Shaping a nanobody against a fungal mannitol dehydrogenase

A surface that mixes charged side chains, greasy ones and stretches of loop poses an awkward chemical problem: a binder has to cover the hydrophobic parts without burying polar groups that then lack a partner. The target here is an NADP-dependent mannitol dehydrogenase from Basidiomycota, and the binder is a 114-residue nanobody. All structures and changes in binding below come from computation, not experiment.

Target sequence: MAPGFTISFVNKTIIVTGGNRGIGLAFTRAVAAAGANVAVIYRSAKDAVEVTEKVGKEFGVKTKAYQCDVSNTDIVTKTIQQIDADLGAISGLIANAGVSVVKPATELTHEDFKFVYDVNVFGVFNTCRAVAKLWLQKQQKGSIVVTSSMSSQIINQSSLNGSLTQVFYNSSKAACSNLVKGLAAEWASAGIRVNALSPGYVNTDQTAHMDKKIRDHQASNIPLNRFAQPEEMTGQAILLLSDHATYMTGGEYFIDGGQLIW

Starting nanobody: QVQLVESGGGLVQVGGSLRLSCVVSGSIFDDDVVGWYRQAPGKRREMVADIYYNGSTNYAGSVKGRFTISRDNAKKTSYLQMNNVKPEDTGVYYCRLYNFLSYWGQGTQVTVSS

The predicted pose of the binder on its target:
């Protein structure tokens, strides 16, 4: 037998919201590589079905993409029920969908607020609630990982001497991190664990276009002196979803290359 | 690589109409917010209109009722229909794509003549 520690999700179903791109796709691939059937929830990206199917073929597991606006309670409820019917009993959720609006605070509007908070706060809550309701009805245990951000705690720079102007995103991620604590406390007696995973700077299509001087400066403020790859978020998520993390609930786990300690 | 290219600018008479286009490449587009901004000579760049993935819109008070923002996700294009233009609408019009980072086009000049 090969030596080593392993985590298996064989015959388990994991939901990943926003699981068709960026960090979300890394989560989708990681849970599939561990043997999970994967439900990918996406909003509007036309390639989400093809991307999701490729993952299933690659790892020999069932995968399916579900178009669902997480801010719509009725659609989320129906989608969770459909996932359970299509892919089998849901054992875990990665609530990863998120949005931002980068604008000076003096230019932000109530519509910008609704856009950010409907996804990052209510959408996260809504999805967590729908899955937890199903688990409670079945008297089933489960694990939820919520993607927050280091921006729940610190303010990022957008230039060598200026702040990144995303106050609704920052505040929504702080609210999201606190949501995790409340849900964890409320659902602990049912064996439902809820934890936040808070990335630092990650190399994605979104960050690939940063000005090189700004990018290098941001990296120099990180003890590991680089941005993470999306795959470097997945080990903590896999652990938190597994039966090796049964005493971990209500936590916020920063994967930030040490940035918060400097 | 994300690129935004505006077109459709030019000369237009007071009370006339003009339609601007912004073609986006290197992005999914479908999930992003698209905005239009303008900058008059000697003034700061100001918001004109935003359109969200669900079709919701937001307009500056100075253009409400006269300008219409739309998007065609299949073509990865946003449009700004400018009706009943006024001299104060003169400026360089920029499209903006934003989510976690902000991307700007190079701009297209609109000049309103009497």
């Amino acid at each position: 037998m090969a030596p080593g520690f392993t985590i298996s999700f064989v015959n388990k179903t994991i939901i990943v919201t926003g699981g068709n791109r960026g960090i979300g796709l890394a989560f989708t691939r990681a849970v599939a590589a561990a043997g999970a059937n994967v439900a990918v929830i996406y909003r509007s990206a036309k390639d989400a079905v093809e991307v999701t199917e490729k993952v299933g073929k690659e790892f020999g597991v069932k995968t399916k993409a579900y178009q669902c606006d997480v801010s719509n309670t009725d659609i989320v409820t129906k989608t969770i029920q459909q996932i359970d019917a299509d892919l089998g009993a849901i054992s875990g959720l990665i609530a990863n969908a998120g949005v931002s609006v980068v604008k000076p605070a003096t230019e932000l509007t109530h519509e910008d607020f609704k856009f950010v908070y409907d996804v990052n706060v209510f959408g996260v809550f809504n999805t967590c609630r729908a899955v937890a309701k199903l688990w409670l009805q079945k008297q089933q245990k489960g694990s939820i990982v919520v993607t927050s951000s280091m921006s729940s705690q610190i303010i990022n720079q957008s230039s060598l001497n200026g702040s990144l102007t995303q106050v609704f995103y920052n505040s929504s991620k702080a609210a999201c991190s606190n949501l995790v604590k409340g849900l964890a406390a409320e659902w602990a007696s049912a064996g439902i664990r809820v934890n936040a995973l808070s990335p630092g700077y990650v190399n994605t299509d979104q960050t690939a276009h940063m000005d090189k001087k700004i990018r290098d400066h941001q990296a120099s403020n990180i003890p590991l002196n680089r941005f993470a790859q999306p795959e470097e978020m997945t080990g903590q998520a896999i652990l938190l979803l597994s039966d090796h993390a049964t005493y971990m609930t209500g936590g916020e786990y920063f994967i930030d290359g040490g940035q918060l300690i400097w | 690589q994300v690129q935004l290219v505006e077109s459709g600018g030019g000369l237009v008479q007071v009370g006339g109409s003009l339609r601007l286009s912004c073609v986006v490449s290197g992005s999914i587009f479908d999930d992003d917010v698209v905005g239009w901004y303008r900058q008059a000579p000697g003034k700061r760049r100001e918001m004109v209109a935003d359109i969200y993935y669900n079709g919701s819109t937001n307009y500056a008070g100075s253009v409400k009722g006269r300008f219409t923002i739309s998007r065609d996700n299949a073509k990865k294009t946003s449009y700004l229909q400018m009706n009943n233009v006024k001299p104060e609408d003169t400026g360089v019009y920029y499209c903006r794509l934003y989510n976690f980072l902000s991307y700007w086009g190079q701009g297209t000049q609109v000049t309103v003549s009497s």

Numbering is sequential along each chain and follows no antibody scheme. Each trial applies one or more swaps to the parent, meaning the best design so far. Swapped residues always belong to the nanobody.

Trial 1 makes I28Y and D31E in CDR1. The starting design has no reliable pose, so neither old residue has contacts to describe. The variant is superior by the score and becomes the parent. Y28 lies against target R21 and hydrogen bonds to target D205, while E31 forms salt bridges with target R21 and R43. A polar aromatic and a longer acid both plausibly suit this arginine-bearing patch, though the trial cannot divide the credit.

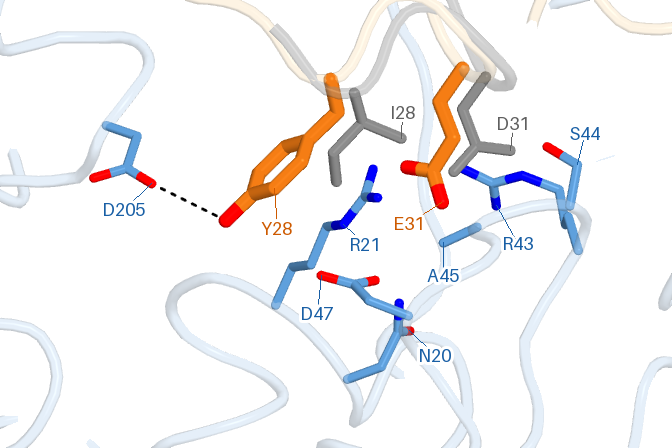
I28Y and D31E near target R21, R43 and D205, with old side chains gray, new ones orange and target residues blue. These views use one predicted model apiece and draw its polar contacts as dashes; a bond that most other predictions lack is treated as absent in the text.

Trial 2 tries L101M in CDR3, where the leucine rests on target M210. The score is essentially unchanged, and the parent stays. The methionine only grazes target V102 and Q206, so one modest hydrophobic contact seems to be traded for another.

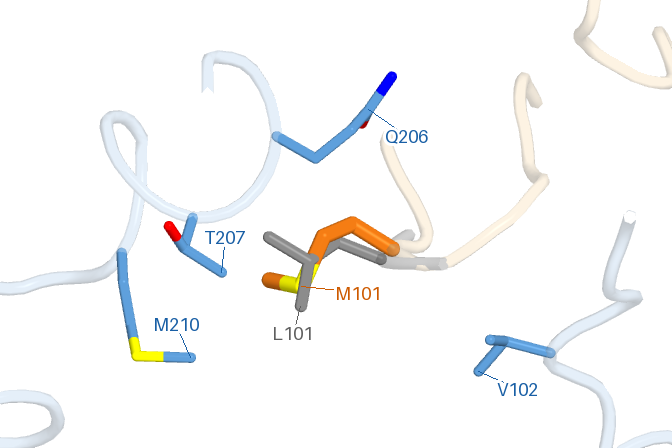
L101M beside target V102, Q206 and M210.

Trial 3 combines R96F and F100N in CDR3. R96 hydrogen bonds to the backbone of target V102, and F100 sits against target V99, S100, Y169 and Q206. This pair is far inferior by the score, with no dependable pose. Phenylalanine cannot make the arginine's hydrogen bond, and asparagine lacks the ring's broad surface. Either loss could be responsible.

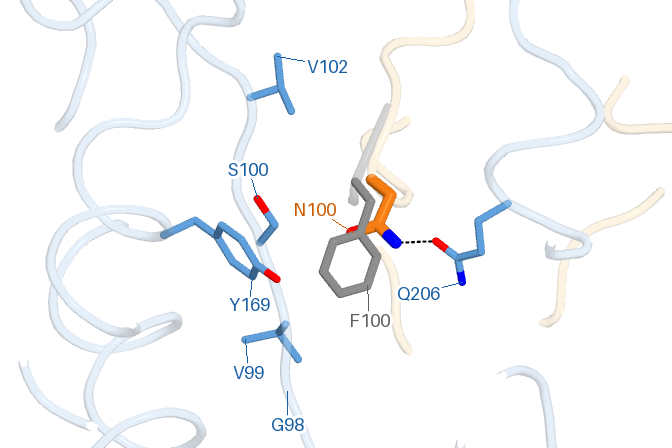
F100N among target V99, S100, Y169 and Q206.

Trial 4 brings Y52V in CDR2 and S102N in CDR3. Y52 covers target E111, D112 and F115 and hydrogen bonds to D112, while the serine touches target V102. By the score the result is greatly inferior, and the model cannot place it with confidence. I suspect the loss of the tyrosine's ring and hydroxyl, but the second swap prevents a firm assignment.

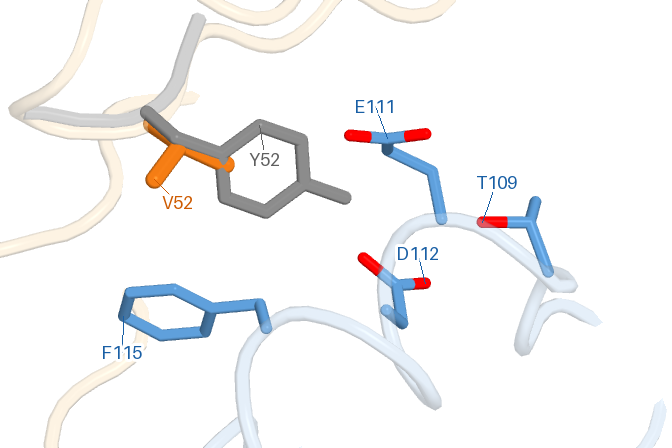
Y52V facing target E111, D112 and F115.

Trial 5 makes F100L alone, replacing the ring that meets target V99, S100, Y169 and Q206. It is inferior by the score and has no reliable pose. Leucine is still hydrophobic, so greasiness alone appears insufficient. The size or flat shape of phenylalanine probably matters.

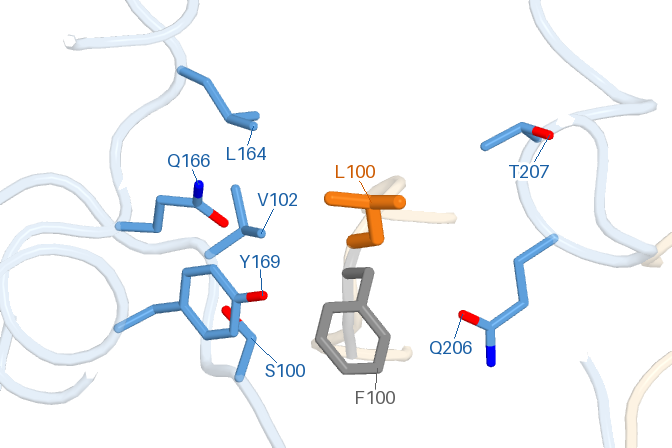
F100L near target S100, Y169 and Q206.

Trial 6 pairs Y53S in CDR2 with S102E in CDR3. Y53 leans on target R43 and F115, and S102 on target V102. The pair proves superior by the score, and both swaps carry forward. S53 now hydrogen bonds to R43, and E102 keeps the contact with V102. Elsewhere, nanobody E31 loses its salt bridge to R43 and nanobody Y103 leaves target H209. A small hydroxyl may suit R43 better than a bulky ring, but the contacts alone do not show which swap helps.

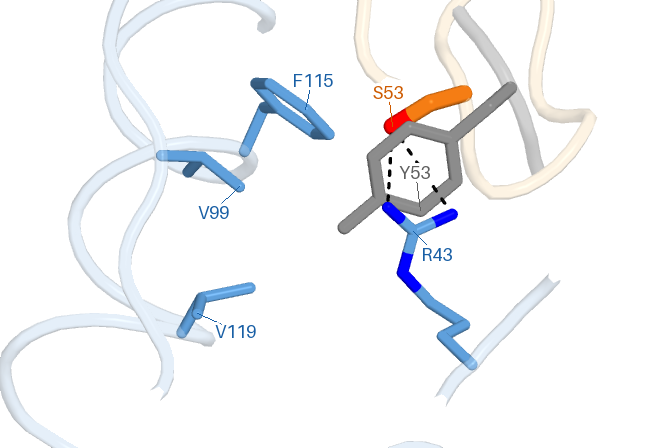
Y53S beside target R43 and F115.

Trial 7 introduces D30G in CDR1 and S53G in CDR2. D30 forms a salt bridge with target R21, and S53 has its hydrogen bond to target R43. The variant comes out far inferior by the score, without a trustworthy pose. Glycine removes both arginine partners and may also loosen both loops, so the damage could have several sources.

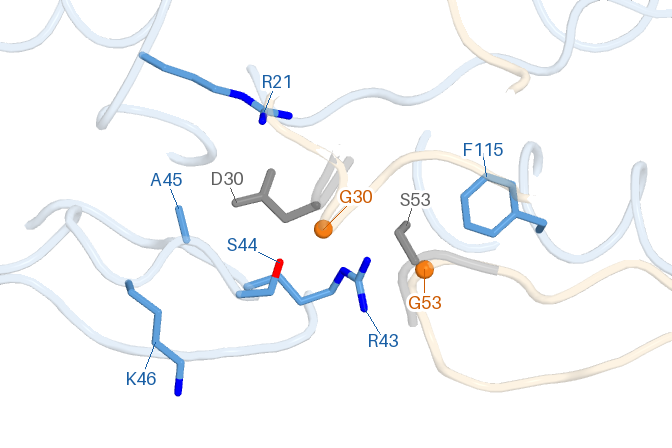
D30G and S53G near target R21 and R43.

Trial 8 tests Y28I, returning to the starting residue at a spot where tyrosine contacts target R21 and D205 and hydrogen bonds to the latter. The score marks it inferior. Isoleucine still reaches R21 but loses D205 altogether. This single swap supports the tyrosine's value, probably because it spans both target residues.

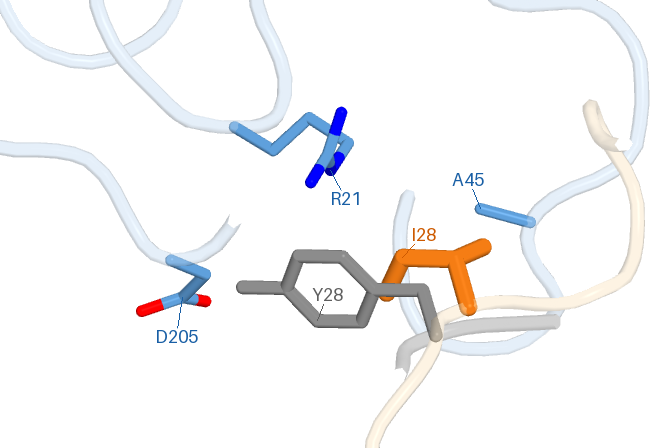
Y28I beside target R21 and D205.

Trial 9 applies Y28I together with E102D. In the parent, Y28 spans target R21 and D205, and E102 touches target V102. This combination is inferior by a wide margin on the score, and its pose is uncertain. Since Y28I alone does less harm, E102D appears to add to the loss. Aspartate keeps the charge but may hold it too close to the hydrophobic valine.

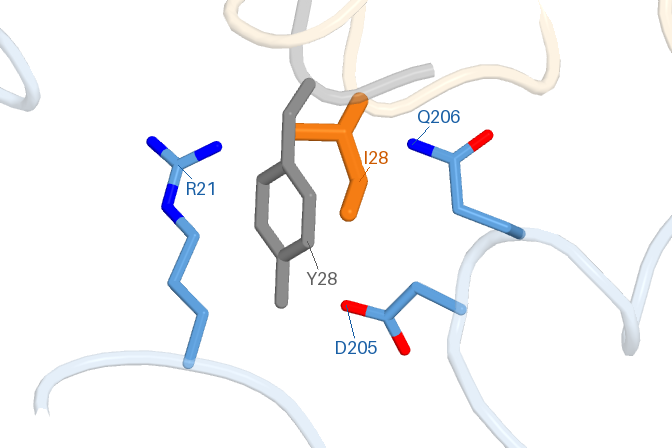
Y28I with target R21, D205 and Q206.

Trial 10 makes G26A in CDR1 and Y98W in CDR3. The backbone of G26 hydrogen bonds to target H209, and Y98 lies against target V101 and K103. By the score it is far inferior, and no convincing pose emerges. Both swaps add bulk. Alanine could disturb a backbone shape that needs glycine, or tryptophan could crowd the target's loop.

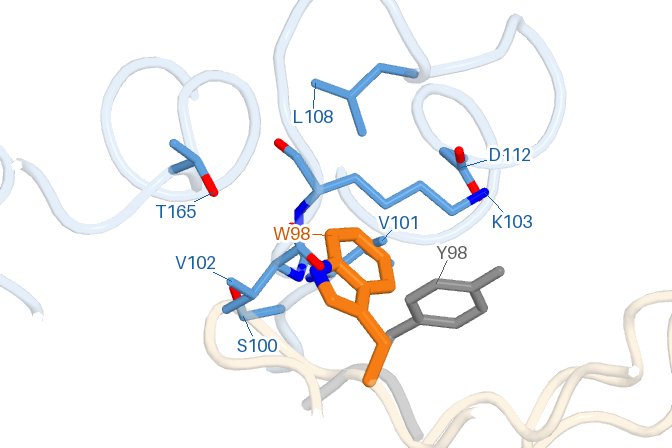
Y98W, overlaid on the parent's pose, near target V101, V102 and K103.

Trial 11 combines Y52E and E102S, changing the tyrosine on target E111, D112 and F115 and the glutamate on target V102. The outcome is heavily inferior by the score, with no settled pose. Earlier parents hold a pose with serine at 102, so suspicion falls mainly on Y52E, which would put a negative charge beside two target acids.

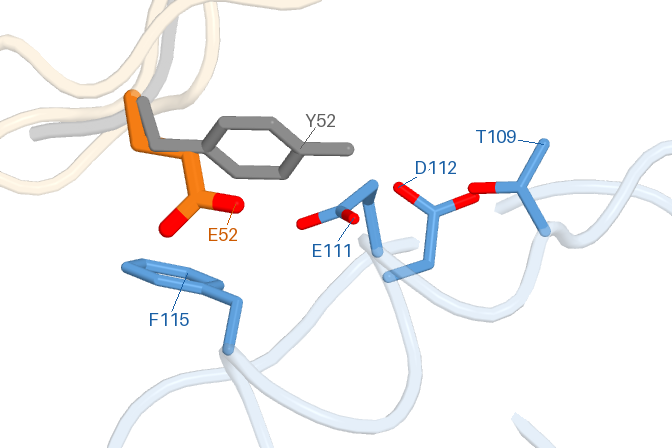
Y52E, overlaid on the parent's pose, facing target E111, D112 and F115.

Trial 12 makes S27D and Y28H in CDR1. S27 has no consistent contact with the target, while Y28 meets target R21 and D205. The variant is far inferior by the score and cannot be placed reliably. Histidine may be too short to reach D205 as tyrosine does, and the new acid could repel that same residue. The two effects are not separated.

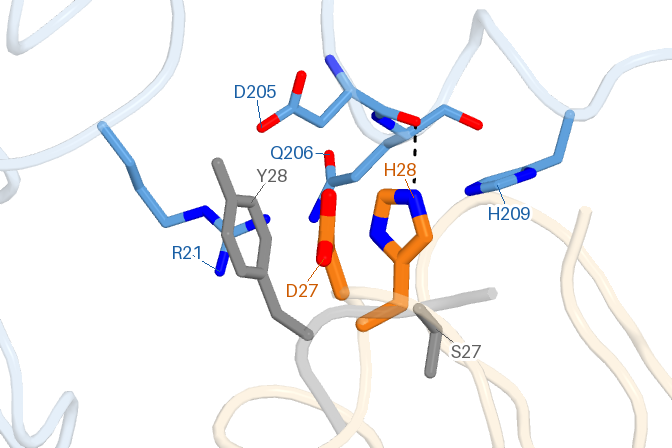
S27D and Y28H near target R21, D205 and H209.

Trial 13 tries Y98T, at the CDR3 tyrosine lying against target V101 and K103. It is superior by the score and takes over as the parent. T98 keeps the V101 contact and adds a hydrogen bond to the backbone of target V102. Nanobody N99 also gains one to the backbone of target S100, although nanobody R96 loses a salt bridge with target E107. The smaller side chain probably lets CDR3 settle closer to the target's main chain.

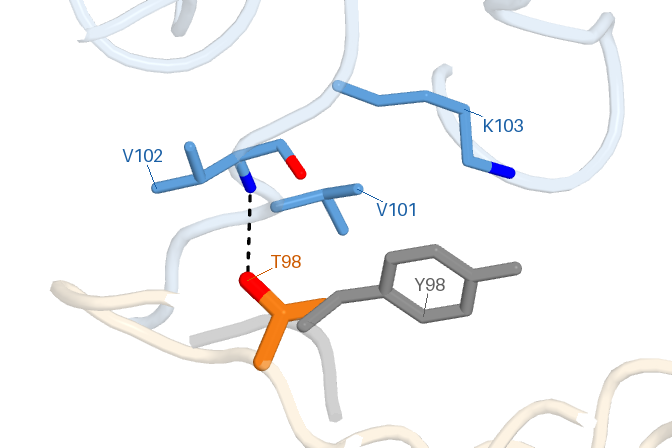
Y98T beside target V101, V102 and K103.

Trial 14 pairs N99E with L101I in CDR3. N99 hydrogen bonds to the backbone of target S100, and L101 lightly brushes target V102, Q206 and M210. The score puts this variant as far inferior, and it lacks a credible pose. Position 101 tolerates methionine, which points tentatively toward N99E, since a carboxylate cannot donate a hydrogen bond as an amide can. Isoleucine's branching could also distort the loop.

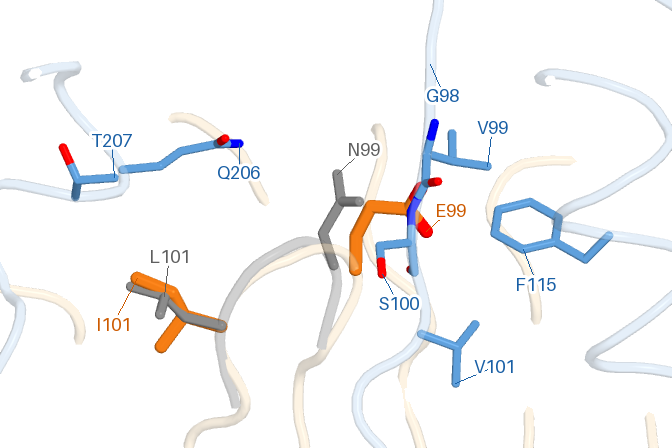
N99E and L101I, overlaid on the parent's pose, near target V99, S100 and Q206.

Trial 15 makes V33T in CDR1 and N58Q in CDR2. V33 rests on target F115, and N58 on target E111. The variant is superior by the score, and both swaps are kept. T33 only skims target V101 and F115, whereas Q58 contacts target T109 and E111 and hydrogen bonds to T109 and D112. Glutamine's extra reach is the likelier explanation, though neither swap is tested alone.

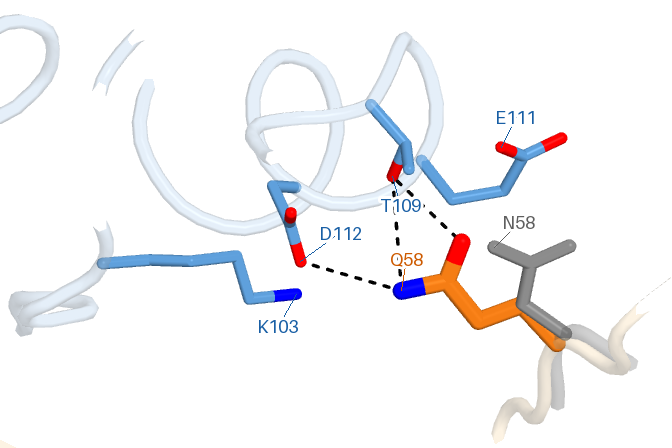
N58Q with target T109, E111 and D112.

The design from trial 15 is the best overall, carrying I28Y, D31E, V33T, Y53S, N58Q, Y98T and S102E. It is far superior to the start by the score, and its predicted interface is confident.

Final nanobody: QVQLVESGGGLVQVGGSLRLSCVVSGSYFDEDTVGWYRQAPGKRREMVADIYSNGSTQYAGSVKGRFTISRDNAKKTSYLQMNNVKPEDTGVYYCRLTNFLEYWGQGTQVTVSS

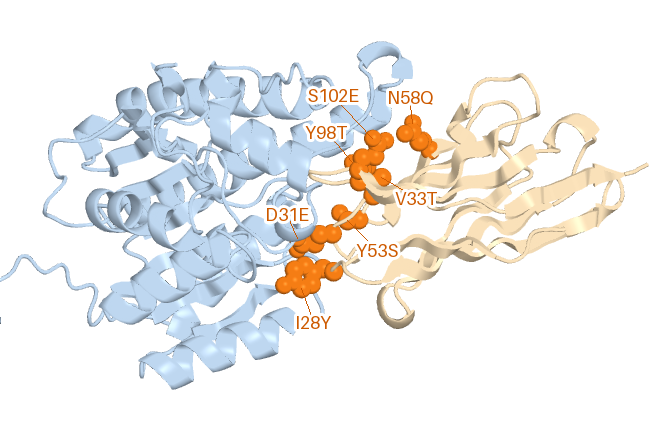
The whole final complex, with the target pale blue, the nanobody pale orange and side chains that differ from the start as orange spheres.

For this target, the predictions favor a CDR3 that follows the target loop from V99 to K103. Nanobody F100 supplies an aromatic ring against target V99, S100, Y169 and Q206, while R96, a compact T98 and N99 hydrogen bond to the loop's backbone. Position 101 accepts leucine or methionine, and glutamate appears preferable to aspartate at 102.

Around the target's arginines, the modelled interface favors nanobody Y28 spanning R21 and D205, an acid at 30 pairing with R21, and a small hydroxyl at 53 for R43. Nanobody G26 adds a backbone hydrogen bond to target H209. Near the acidic helix bearing target E111, D112 and F115, it favors tyrosine at 52 and a long neutral amide at 58.

The predictions argue most directly against aliphatic replacements for nanobody Y28 and F100. With less certainty, since those swaps come in pairs, they also discourage acids at 52 or 99, added bulk at 26 or 98, and stripping 30 and 53 down to glycine.